The site on hydroxymyristoyl-ACP dehydratase from Nocardia poses a mixed chemical problem. A strand edge offers backbone hydrogen bonds, but arginines lie along it, and beside it nonpolar side chains give way to loops with aromatic and polar groups. A 65-residue minibinder has to cover the greasy surface without leaving polar atoms buried and unpaired. All structures and outcomes here are computed rather than measured, with each change in binding reflecting how a structure prediction model rates that variant's interface.

Target sequence: MSVDSILSAPRWGAATGLRVPTDQLALAGGLCLDRLVELHVGKRAVAVANVPNTLTVFDTHFPRFPVLPGILLLHGISNLADSLLAATAGGQWQLAGVRRVQFRHYVRPGDQLRVEVDLRDHDTTGARVTGRISRGDTVVVLAREVTMSNSDAPEENS

Starting binder sequence: GWEYDMKITKLSDDTKRLDFYARRIDDDDDEEEEFFRFEYLNEPGALLRLLYNIFYYFYRRRLRR

The two are predicted to dock like this:
């Protein structure tokens, strides 16, 4: 099984206030956000994600040491950011950039993760958030600045 | 460890560009930044496939140590 199979997976369903992402990362079936724990409009969101044992990416990444690829973790952050931004300002939001992302610890099948995003600023076309994923007390991913763009640019005077 | 930046720029309705930067953050001897630039068709999964391959490259370099 390859990353291409994961990238072709159906979109995630919206579970309890989580949106179905519509950007190119959304079609990959990345980190599934299972439950929204906190949604503070205009400020932050927190979700729980469980890493299934059955993901086929683990057959090839890696056969003797299954590890969730870091890019799928980043995809989970961007999906939660889209949910927060949609609730805050409407629109559909896609990953446009990242500054200073670190993948600090391996994430394995069966892990339960806490995904957090904090809104820094936004306007009608763009936004910046900070993103973090933890397992228990351990930070496994830190993304100091995640830039999101709104593909539903607002109509004005036209 | 490694630290990464990336920027996605829309070039056209169908084409985007990825600028990707990687730097080592735990090493006083600089094996410094690497920079990659890719243009890709904006289709489902293209960005993830590209980023997966880039991160796999860095993973393989760690194994050679």
């Amino acid at each position: 099984m390859s990353v291409d199979s994961i990238l072709s997976a159906p979109r995630w369903g919206a579970a309890t206030g989580l949106r179905v992402p519509t950007d190119q990362l959304a079609l990959a079936g990345g980190l599934c956000l299972d439950r929204l724990v906190e949604l503070h409009v205009g400020k932050r969101a927190v979700a729980v994600a469980n890493v299934p044992n059955t993901l086929t990416v683990f057959d090839t990444h890696f056969p003797r040491f299954p590890v969730l690829p870091g890019i799928l973790l980043l995809h989970g952050i961007s999906n939660l950011a889209d949910s927060l931004l949609a609730a805050t300002a409407g629109g559909q939001w896609q990953l446009a950039g990242v500054r200073r992302v670190q993948f600090r610890h391996y994430v394995r099948p069966g892990d339960q993760l806490r995904v957090e995003v904090d809104l820094r600023d936004h306007d009608t076309t763009g936004a910046r958030v900070t993103g973090r994923i933890s397992r228990g007390d351990t930070v496994v991913v830190l993304a100091r600045e995640v830039t999101m763009s709104n593909s539903d640019a607002p109509e004005e005077n036209s | 460890g490694w630290e990464y930046d990336m920027k996605i720029t829309k070039l056209s309705d169908d084409t985007k560009r990825l600028d990707f930067y990687a730097r080592r953050i735990d090493d006083d001897d600089d094996e410094e930044e690497e920079f990659f630039r890719f243009e890709y068709l904006n289709e489902p999964g293209a960005l993830l496939r590209l980023l997966y391959n880039i991160f796999y490259y860095f993973y393989r370099r760690r194994l050679r140590r």

The binder's first strand pairs with the target's edge through the backbones of binder Tyr4, Met6 and Ile8. Its helix lies across target Leu25, Ile71, Phe103 and the loop carrying His61 and Phe62. Each trial makes substitutions in the template, meaning the best binder so far, and is compared with it. The starting design is the first template.

## Trial 1: D5A+R49Y

Binder Asp5, on the first strand, rests against target Arg99 and hydrogen-bonds to the Arg100 backbone. Binder Arg49, on the helix, has no regular partner. The variant ranks worse and is dropped. Ala5 keeps the packing but cannot make the side-chain hydrogen bond, while Tyr49 meets target Ile6, Val20 and Leu25 in a shifted pose. That added packing may come at the strand's expense, since binder Met6 loses target Leu74.

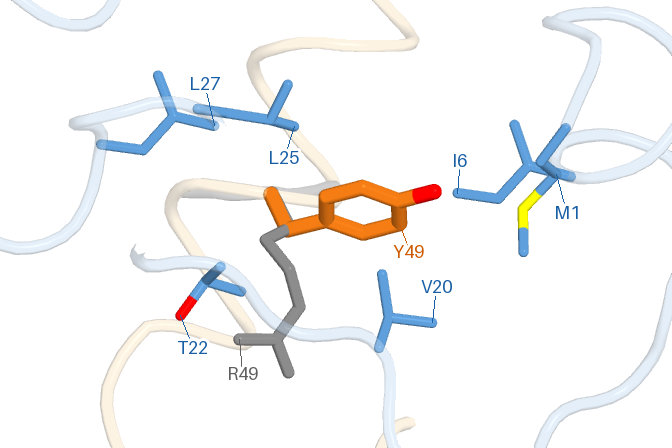
R49Y near target Ile6, Val20 and Leu25, with the old binder laid onto the new pose, the old side chain gray, the new one orange and target residues blue. Each close-up shows one of several predicted models, with close polar atoms joined by dashes; the text follows the consensus of the predictions, so the two can differ.

## Trial 2: E3Q+M6F

On the binder strand, Glu3 forms a salt bridge with target Arg100 and a hydrogen bond with Gln102, while Met6 touches target Leu74, Gly97 and Val98. Predicted binding is improved, and this becomes the template. Gln3 keeps the hydrogen bond without the salt bridge, and Phe6 additionally reaches target Leu95. The ring plausibly fills this nonpolar patch better, although the two substitutions are not separated.

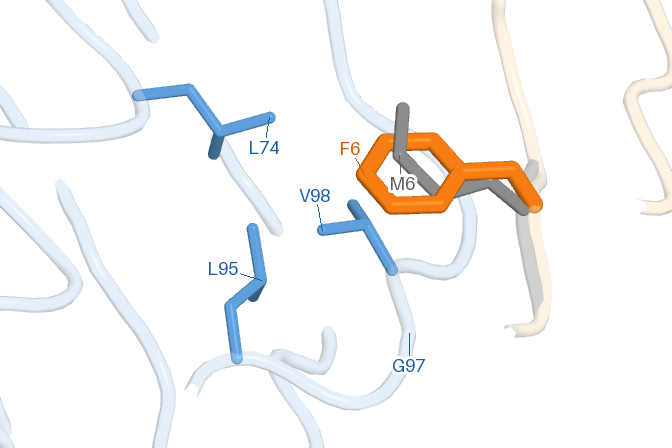
M6F among target Leu74, Leu95, Gly97 and Val98.

## Trial 3: F6V+I25V

Binder Phe6 covers the patch around target Leu74, and Ile25, in a binder loop, leans on target Gln102. The pair scores below the template. The pose moves, Val6 retains only its backbone bond to target Val98, and Val25 just grazes Gln102. Both shorter side chains give up packing, so either could contribute.

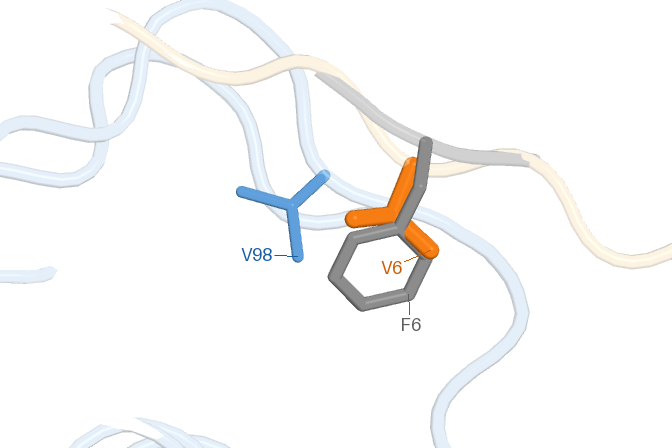
F6V beside target Val98, with the old binder superposed on the new pose.

## Trial 4: F6Q+Y52N

The binder's Phe6 changes along with helix residue Tyr52, which lies against target His61, Pro69 and Ile71. Predicted binding is far weaker. The binder cannot be placed reliably, so its new contacts are unknown. Exchanging rings for polar amides probably strips nonpolar packing from strand and helix together.

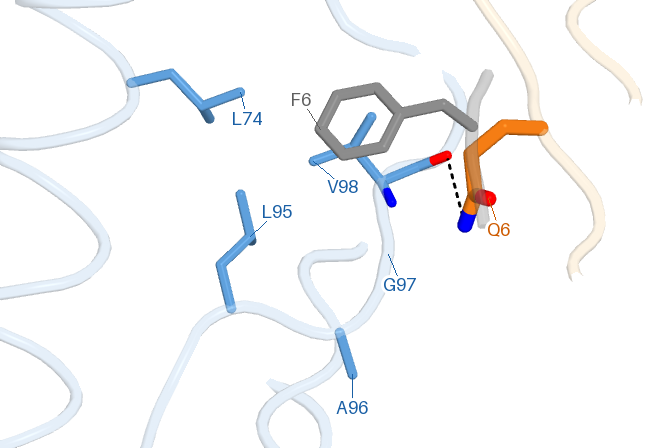
F6Q with target Leu74 and Leu95 through Val98.

## Trial 5: F6M+L63R

Binder Phe6 reaches target Leu74 and Leu95, whereas Leu63, near the end of the binder helix, only brushes target Tyr106. This variant is expected to be a weaker binder. In an altered pose, Met6 misses both leucines and Arg63 finds no lasting partner. The loss fits a benefit from the ring, though the arginine may share responsibility.

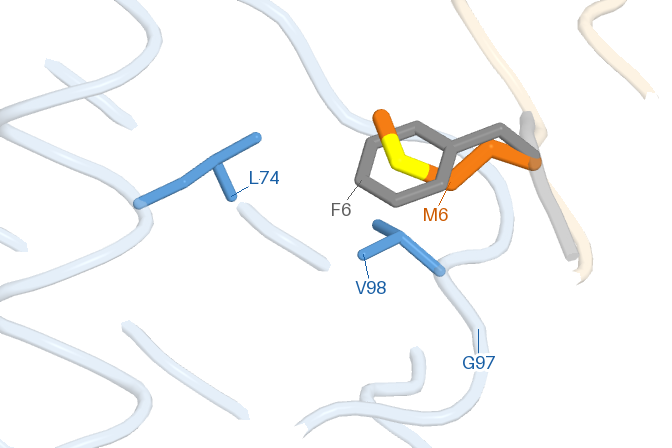
F6M near target Leu74, Gly97 and Val98, with the old binder overlaid on the new pose.

## Trial 6: F6I+Y59S

Binder Phe6 sits on its nonpolar patch, and helix residue Tyr59 contacts target Phe62 and Tyr106. Predicted binding is about unchanged, and the template stays. Ile6 touches only target Val98, and Ser59 only Phe62. The pose shifts, however, letting binder Tyr56 hydrogen-bond to the target Thr60 backbone and binder Arg60 reach Phe62. These gains may offset the lost packing, so a ring at position 6 appears dispensable in some settings.

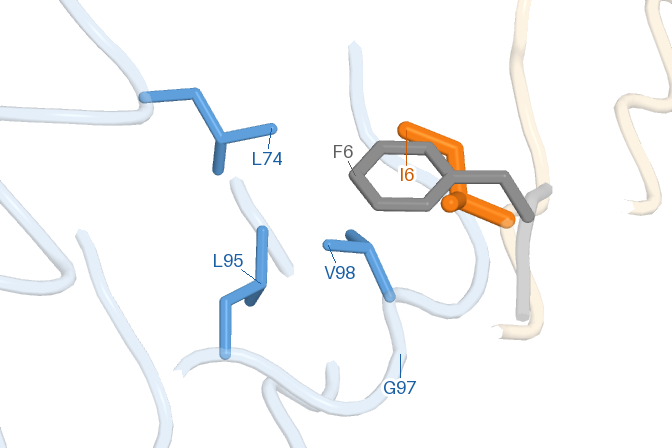
F6I with target Leu74, Leu95, Gly97 and Val98.

## Trial 7: Y4L+F55I+Y59A

Three binder aromatics change: Tyr4 lies on target Val101 and Phe103, Phe55 on target Ile71 and Phe103, and Tyr59 on target Phe62 and Tyr106. The result ranks far worse. Leu4 preserves the backbone pairing in a displaced pose but loses Val101, while Ile55 loses Phe103 and Ala59 loses Tyr106. Thinning the aromatic cluster around target Phe103 is a likely cause.

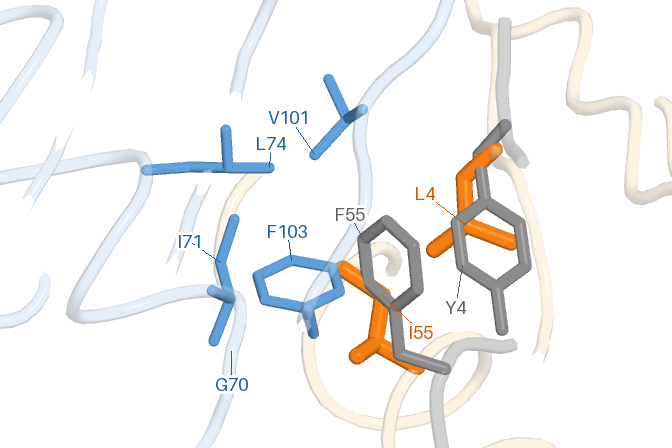
Y4L+F55I near target Ile71, Leu74, Val101 and Phe103.

## Trial 8: Y4S+F6S+R49P

Binder Tyr4 and Phe6 both pair with the target strand and cover its side chains, while binder Arg49 has no consistent contact. Predicted binding is sharply reduced, and no dependable arrangement emerges. Serines offer little nonpolar surface and proline can disrupt a helix, so packing and folding may both suffer.

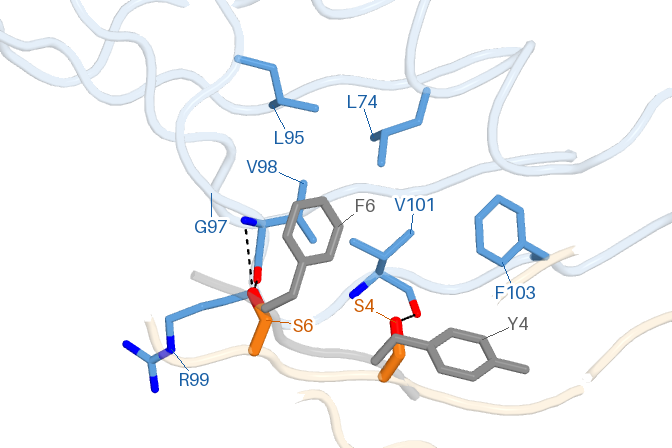
Y4S+F6S with target Leu74, Leu95, Val98, Val101 and Phe103.

## Trial 9: I8V+L51Y+Y59F

In the binder, Ile8 pairs with target Ala96, helix residue Leu51 touches target Ile71, and Tyr59 meets target Phe62 and Tyr106. The variant scores far below the template, with its placement uncertain. Crowding by the larger Tyr51 is one possibility, but there are no trustworthy contacts to check it against.

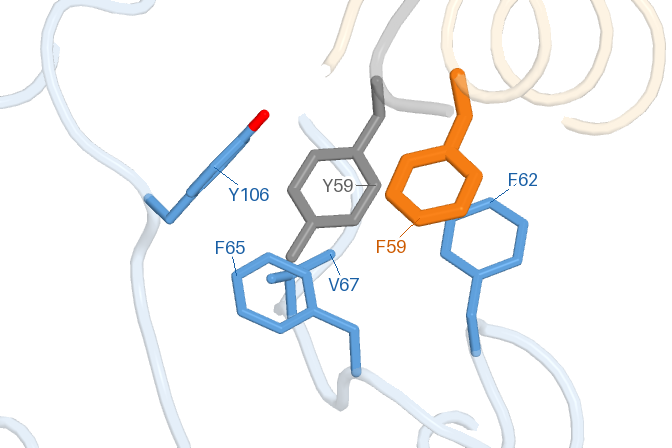
Y59F near target Phe62, Phe65, Val67 and Tyr106.

## Trial 10: Q3E+K10Q+Y59F

Binder Gln3 hydrogen-bonds to target Gln102, Lys10 on the same binder strand has no stable partner, and Tyr59 rests on target Phe62 and Tyr106. The design ranks about level with the template, which is retained. Glu3 restores the salt bridge to target Arg100, Gln10 remains unengaged, and Phe59 keeps both aromatic neighbours. The hydroxyl seems unnecessary here, which points toward I8V or L51Y as the difficulty in trial 9.

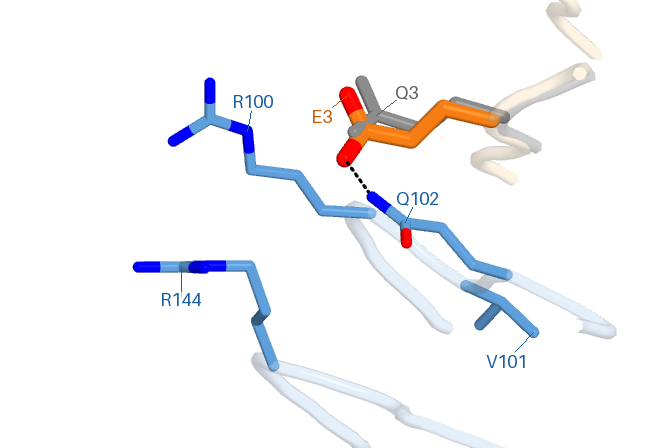
Q3E with target Arg100, Val101, Gln102 and Arg144.

## Trial 11: Y4Q+Y59V

Binder Tyr4 covers target Val101 and Phe103, and binder Tyr59 spans target Phe62 and Tyr106. A much weaker binder is predicted. Gln4 holds the backbone bonds but loses its packing against Val101, and Val59 loses Tyr106. Because a small residue at 59 is tolerated in trial 6, suspicion falls on removing the ring at position 4, though that change is not isolated.

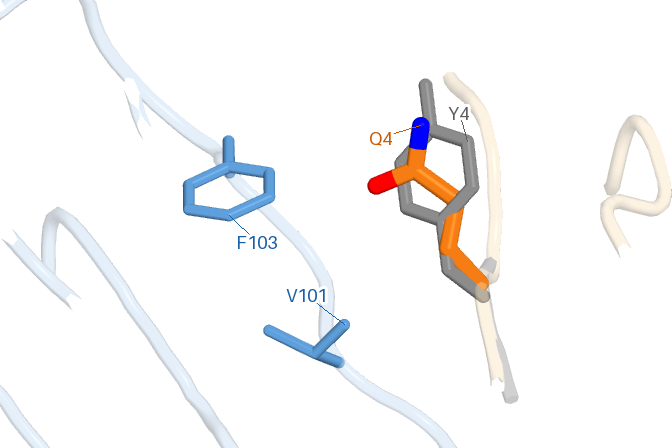
Y4Q beside target Val101 and Phe103.

## Trial 12: Q3E+N53R+Y56R

Binder Gln3 contacts target Arg100 and Gln102. On the binder helix, Asn53 has no regular contact and Tyr56 lies against target His61 and Phe62. Predicted binding is stronger, and all three substitutions enter the template.

Glu3 regains its salt bridge, Arg53 stays free, and Arg56 keeps the packing while hydrogen-bonding to the target Thr60 backbone. Binder Arg60 and Leu63 also settle onto target Phe62 and Phe65, respectively. Since Q3E brings no net gain in trial 10, a closer fit along this loop is the likelier explanation.

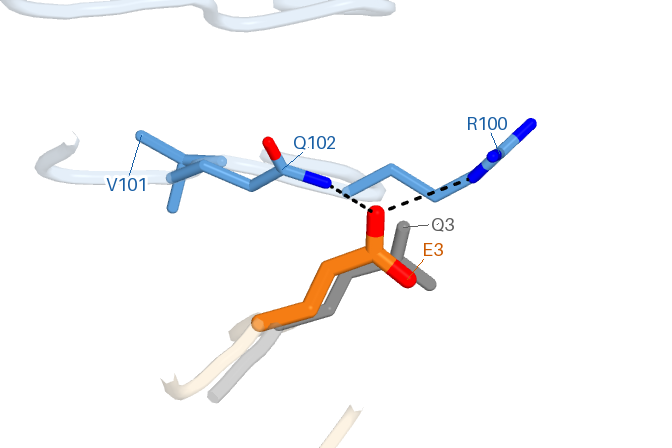
Q3E alongside target Arg100, Val101 and Gln102.

## Trial 13: F6M+L63R

This pair recurs in a new setting: binder Phe6 holds the same patch, but Leu63 now contacts target Phe62, Phe65 and Tyr106. It ranks worse than the template. Met6 falls short of target Leu95, and Arg63 makes no sustained contact. A charged side chain probably suits that aromatic surface poorly, although the two effects remain entangled.

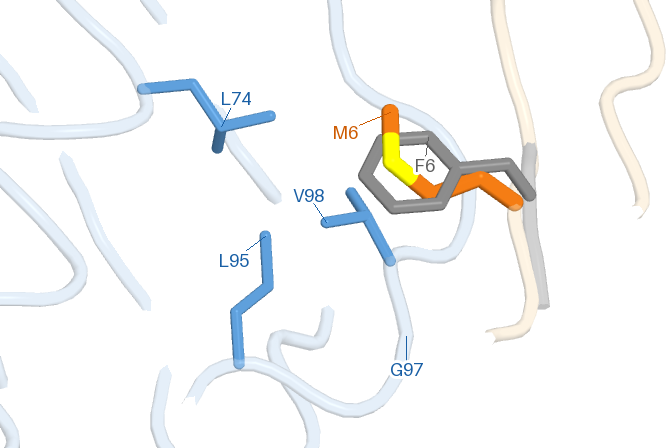
F6M among target Leu74, Leu95, Gly97 and Val98.

## Trial 14: D5Y+L63K

Binder Asp5 touches target Arg99 and bonds to the Arg100 backbone, while binder Leu63 sits among the target's loop aromatics. Predicted binding is reduced. Tyr5 lies against both arginines without the hydrogen bond, and Lys63 scarcely reaches target Tyr106. The missing bond echoes trial 1 and the missing packing echoes trial 13, so both may matter.

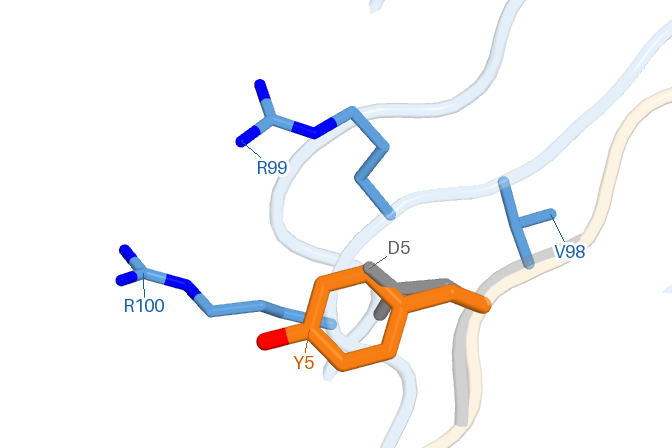
D5Y next to target Val98, Arg99 and Arg100.

## Trial 15: R56F+Y59R

Binder Arg56 bonds to the target Thr60 backbone. Binder Tyr59 now nestles among target His61, Phe62, Val67, Phe103 and Tyr106 and bonds to the Gly70 backbone. The variant scores below the template. Phe56 touches only Phe62 and Arg59 only Tyr106. Both hydrogen bonds vanish and binder Arg60 and Leu63 leave Phe62, suggesting that the end of the helix loosens.

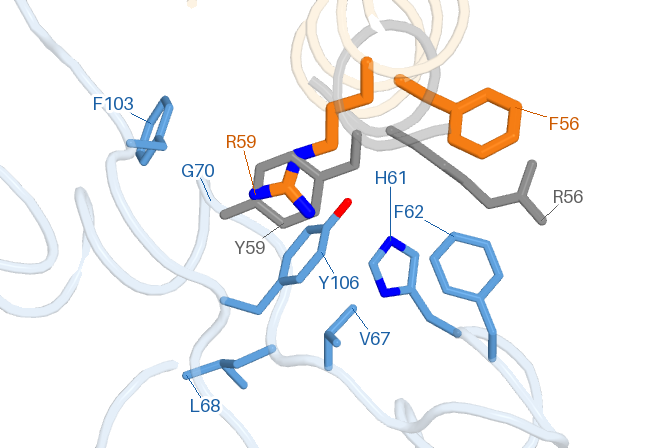
R56F+Y59R near target His61, Phe62, Gly70 and Tyr106.

## Trial 16: I25L+L51V+F55W

In the binder, Ile25 meets target Gln102, Leu51 meets target Ile71, and Phe55 bridges target Ile71 and Phe103. Predicted binding is greatly reduced. Leu25 hardly touches Gln102, Val51 adds target Leu68 and Leu72, and Trp55 moves to target Phe62 and Leu68. The bulky indole may drive the accompanying change of pose, in which binder Tyr4 and Phe6 lose target Val101 and Leu95 despite gaining other neighbours.

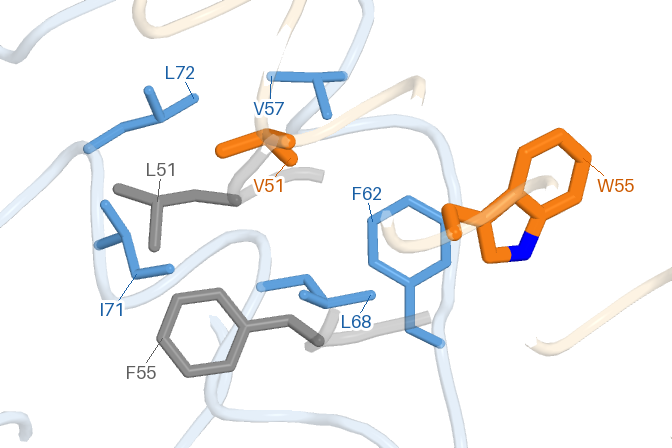
L51V+F55W near target Phe62, Leu68, Ile71 and Leu72, with the old binder laid onto the new pose.

## Trial 17: D5P+I8R+L51V

Binder Asp5 and Ile8 hydrogen-bond to the target strand at Arg100 and Ala96, and binder Leu51 rests on target Ile71. The design ranks far worse and has no reliably modelled pose. Proline lacks a backbone NH and fits poorly within a strand, so disturbed pairing is plausible, but the other substitutions cannot be excluded.

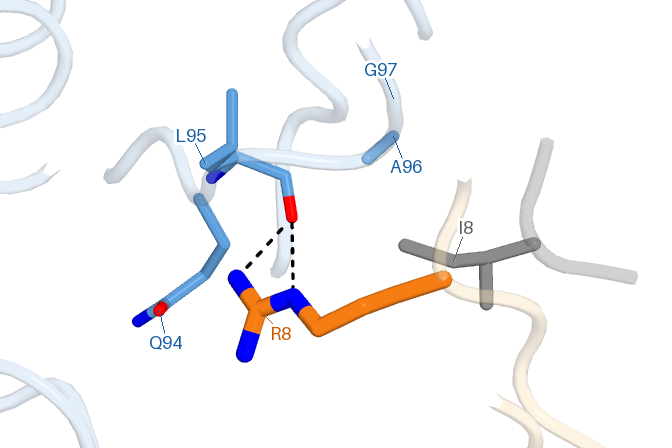
I8R with target Gln94, Leu95, Ala96 and Gly97.

## Trial 18: Y59E+R60E

Binder Tyr59 occupies the largely aromatic niche beside target His61 and bonds to the Gly70 backbone, while binder Arg60 leans on target Phe62. The pair scores above the template and replaces it. Glu59 gives up much of the ring's packing but keeps the Gly70 bond and adds one to His61. Both glutamates touch Phe62. A carboxylate may satisfy the niche's polar groups better than a hydroxyl, although the share due to Glu60 is unknown.

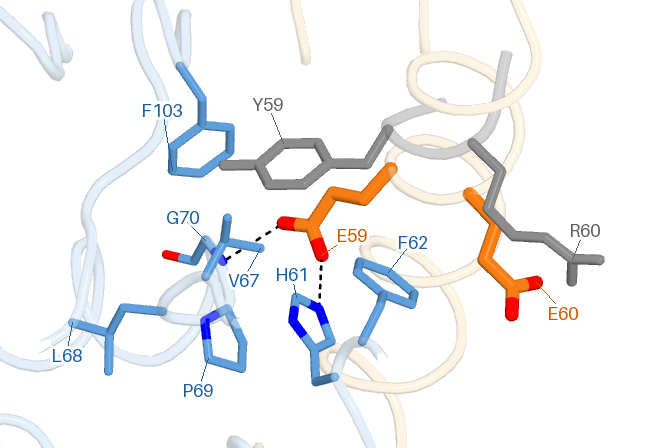
Y59E+R60E near target His61, Phe62, Val67, Gly70 and Phe103.

## Trial 19: Y4H+L50V

Binder Tyr4 pairs with target Arg100 and Val101 and touches Phe103, while Leu50, on the binder helix, has no persistent target contact. Predicted binding is weaker, so the template stands. His4 keeps those contacts and adds packing against Val101, and Val50 remains unengaged. Binder Asp5 loses a salt bridge to target Arg99, but contacts at the substituted positions do not explain the decline.

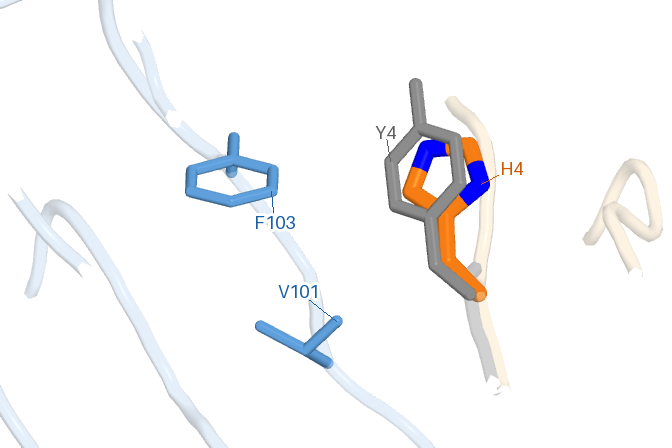
Y4H beside target Val101 and Phe103.

## The resulting design

The best design overall comes from trial 18 and ranks far better than the start. It carries M6F+N53R+Y56R+Y59E+R60E, with position 3 returned to its original glutamate.

Final binder sequence: GWEYDFKITKLSDDTKRLDFYARRIDDDDDEEEEFFRFEYLNEPGALLRLLYRIFRYFEERRLRR

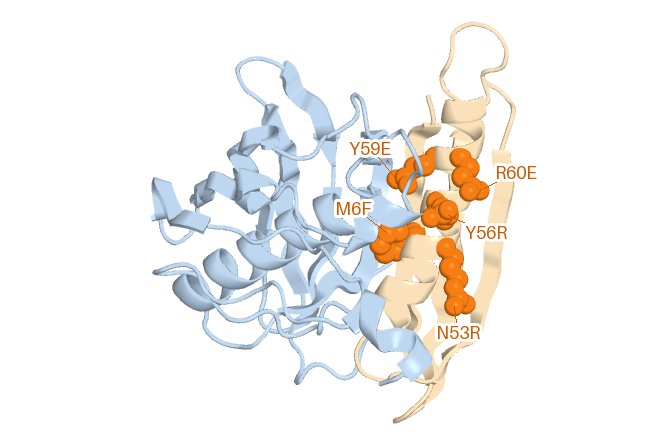
The whole final complex, with the target pale blue, the binder pale orange and side chains that differ from the start as orange spheres.

The predictions favor a binder strand that pairs with the target edge from Ala96 to Val101 through binder positions 4, 6 and 8. They prefer tyrosine at 4 against target Phe103 and a large nonpolar residue at 6. Phenylalanine there reaches target Leu74 and Leu95, though isoleucine holds level in one shifted pose. Binder Asp5 suits target Arg99 and the adjacent backbone, while position 3 accepts glutamate or glutamine.

Along the binder helix, the favored pattern is Leu51, Tyr52 and Phe55 over target Ile71, with Leu63 against the target's loop aromatics. Between them belong long polar side chains that both pack and hydrogen-bond: Arg56 to the target Thr60 backbone, and Glu59 to target His61 and Gly70.

The predictions disfavor replacing binder Tyr4, putting polar residues at 6, resizing 51 or 55, placing a positive charge at 63, and introducing proline into the strand or helix. Every trial combines substitutions, so these preferences are inferences, best supported where they recur.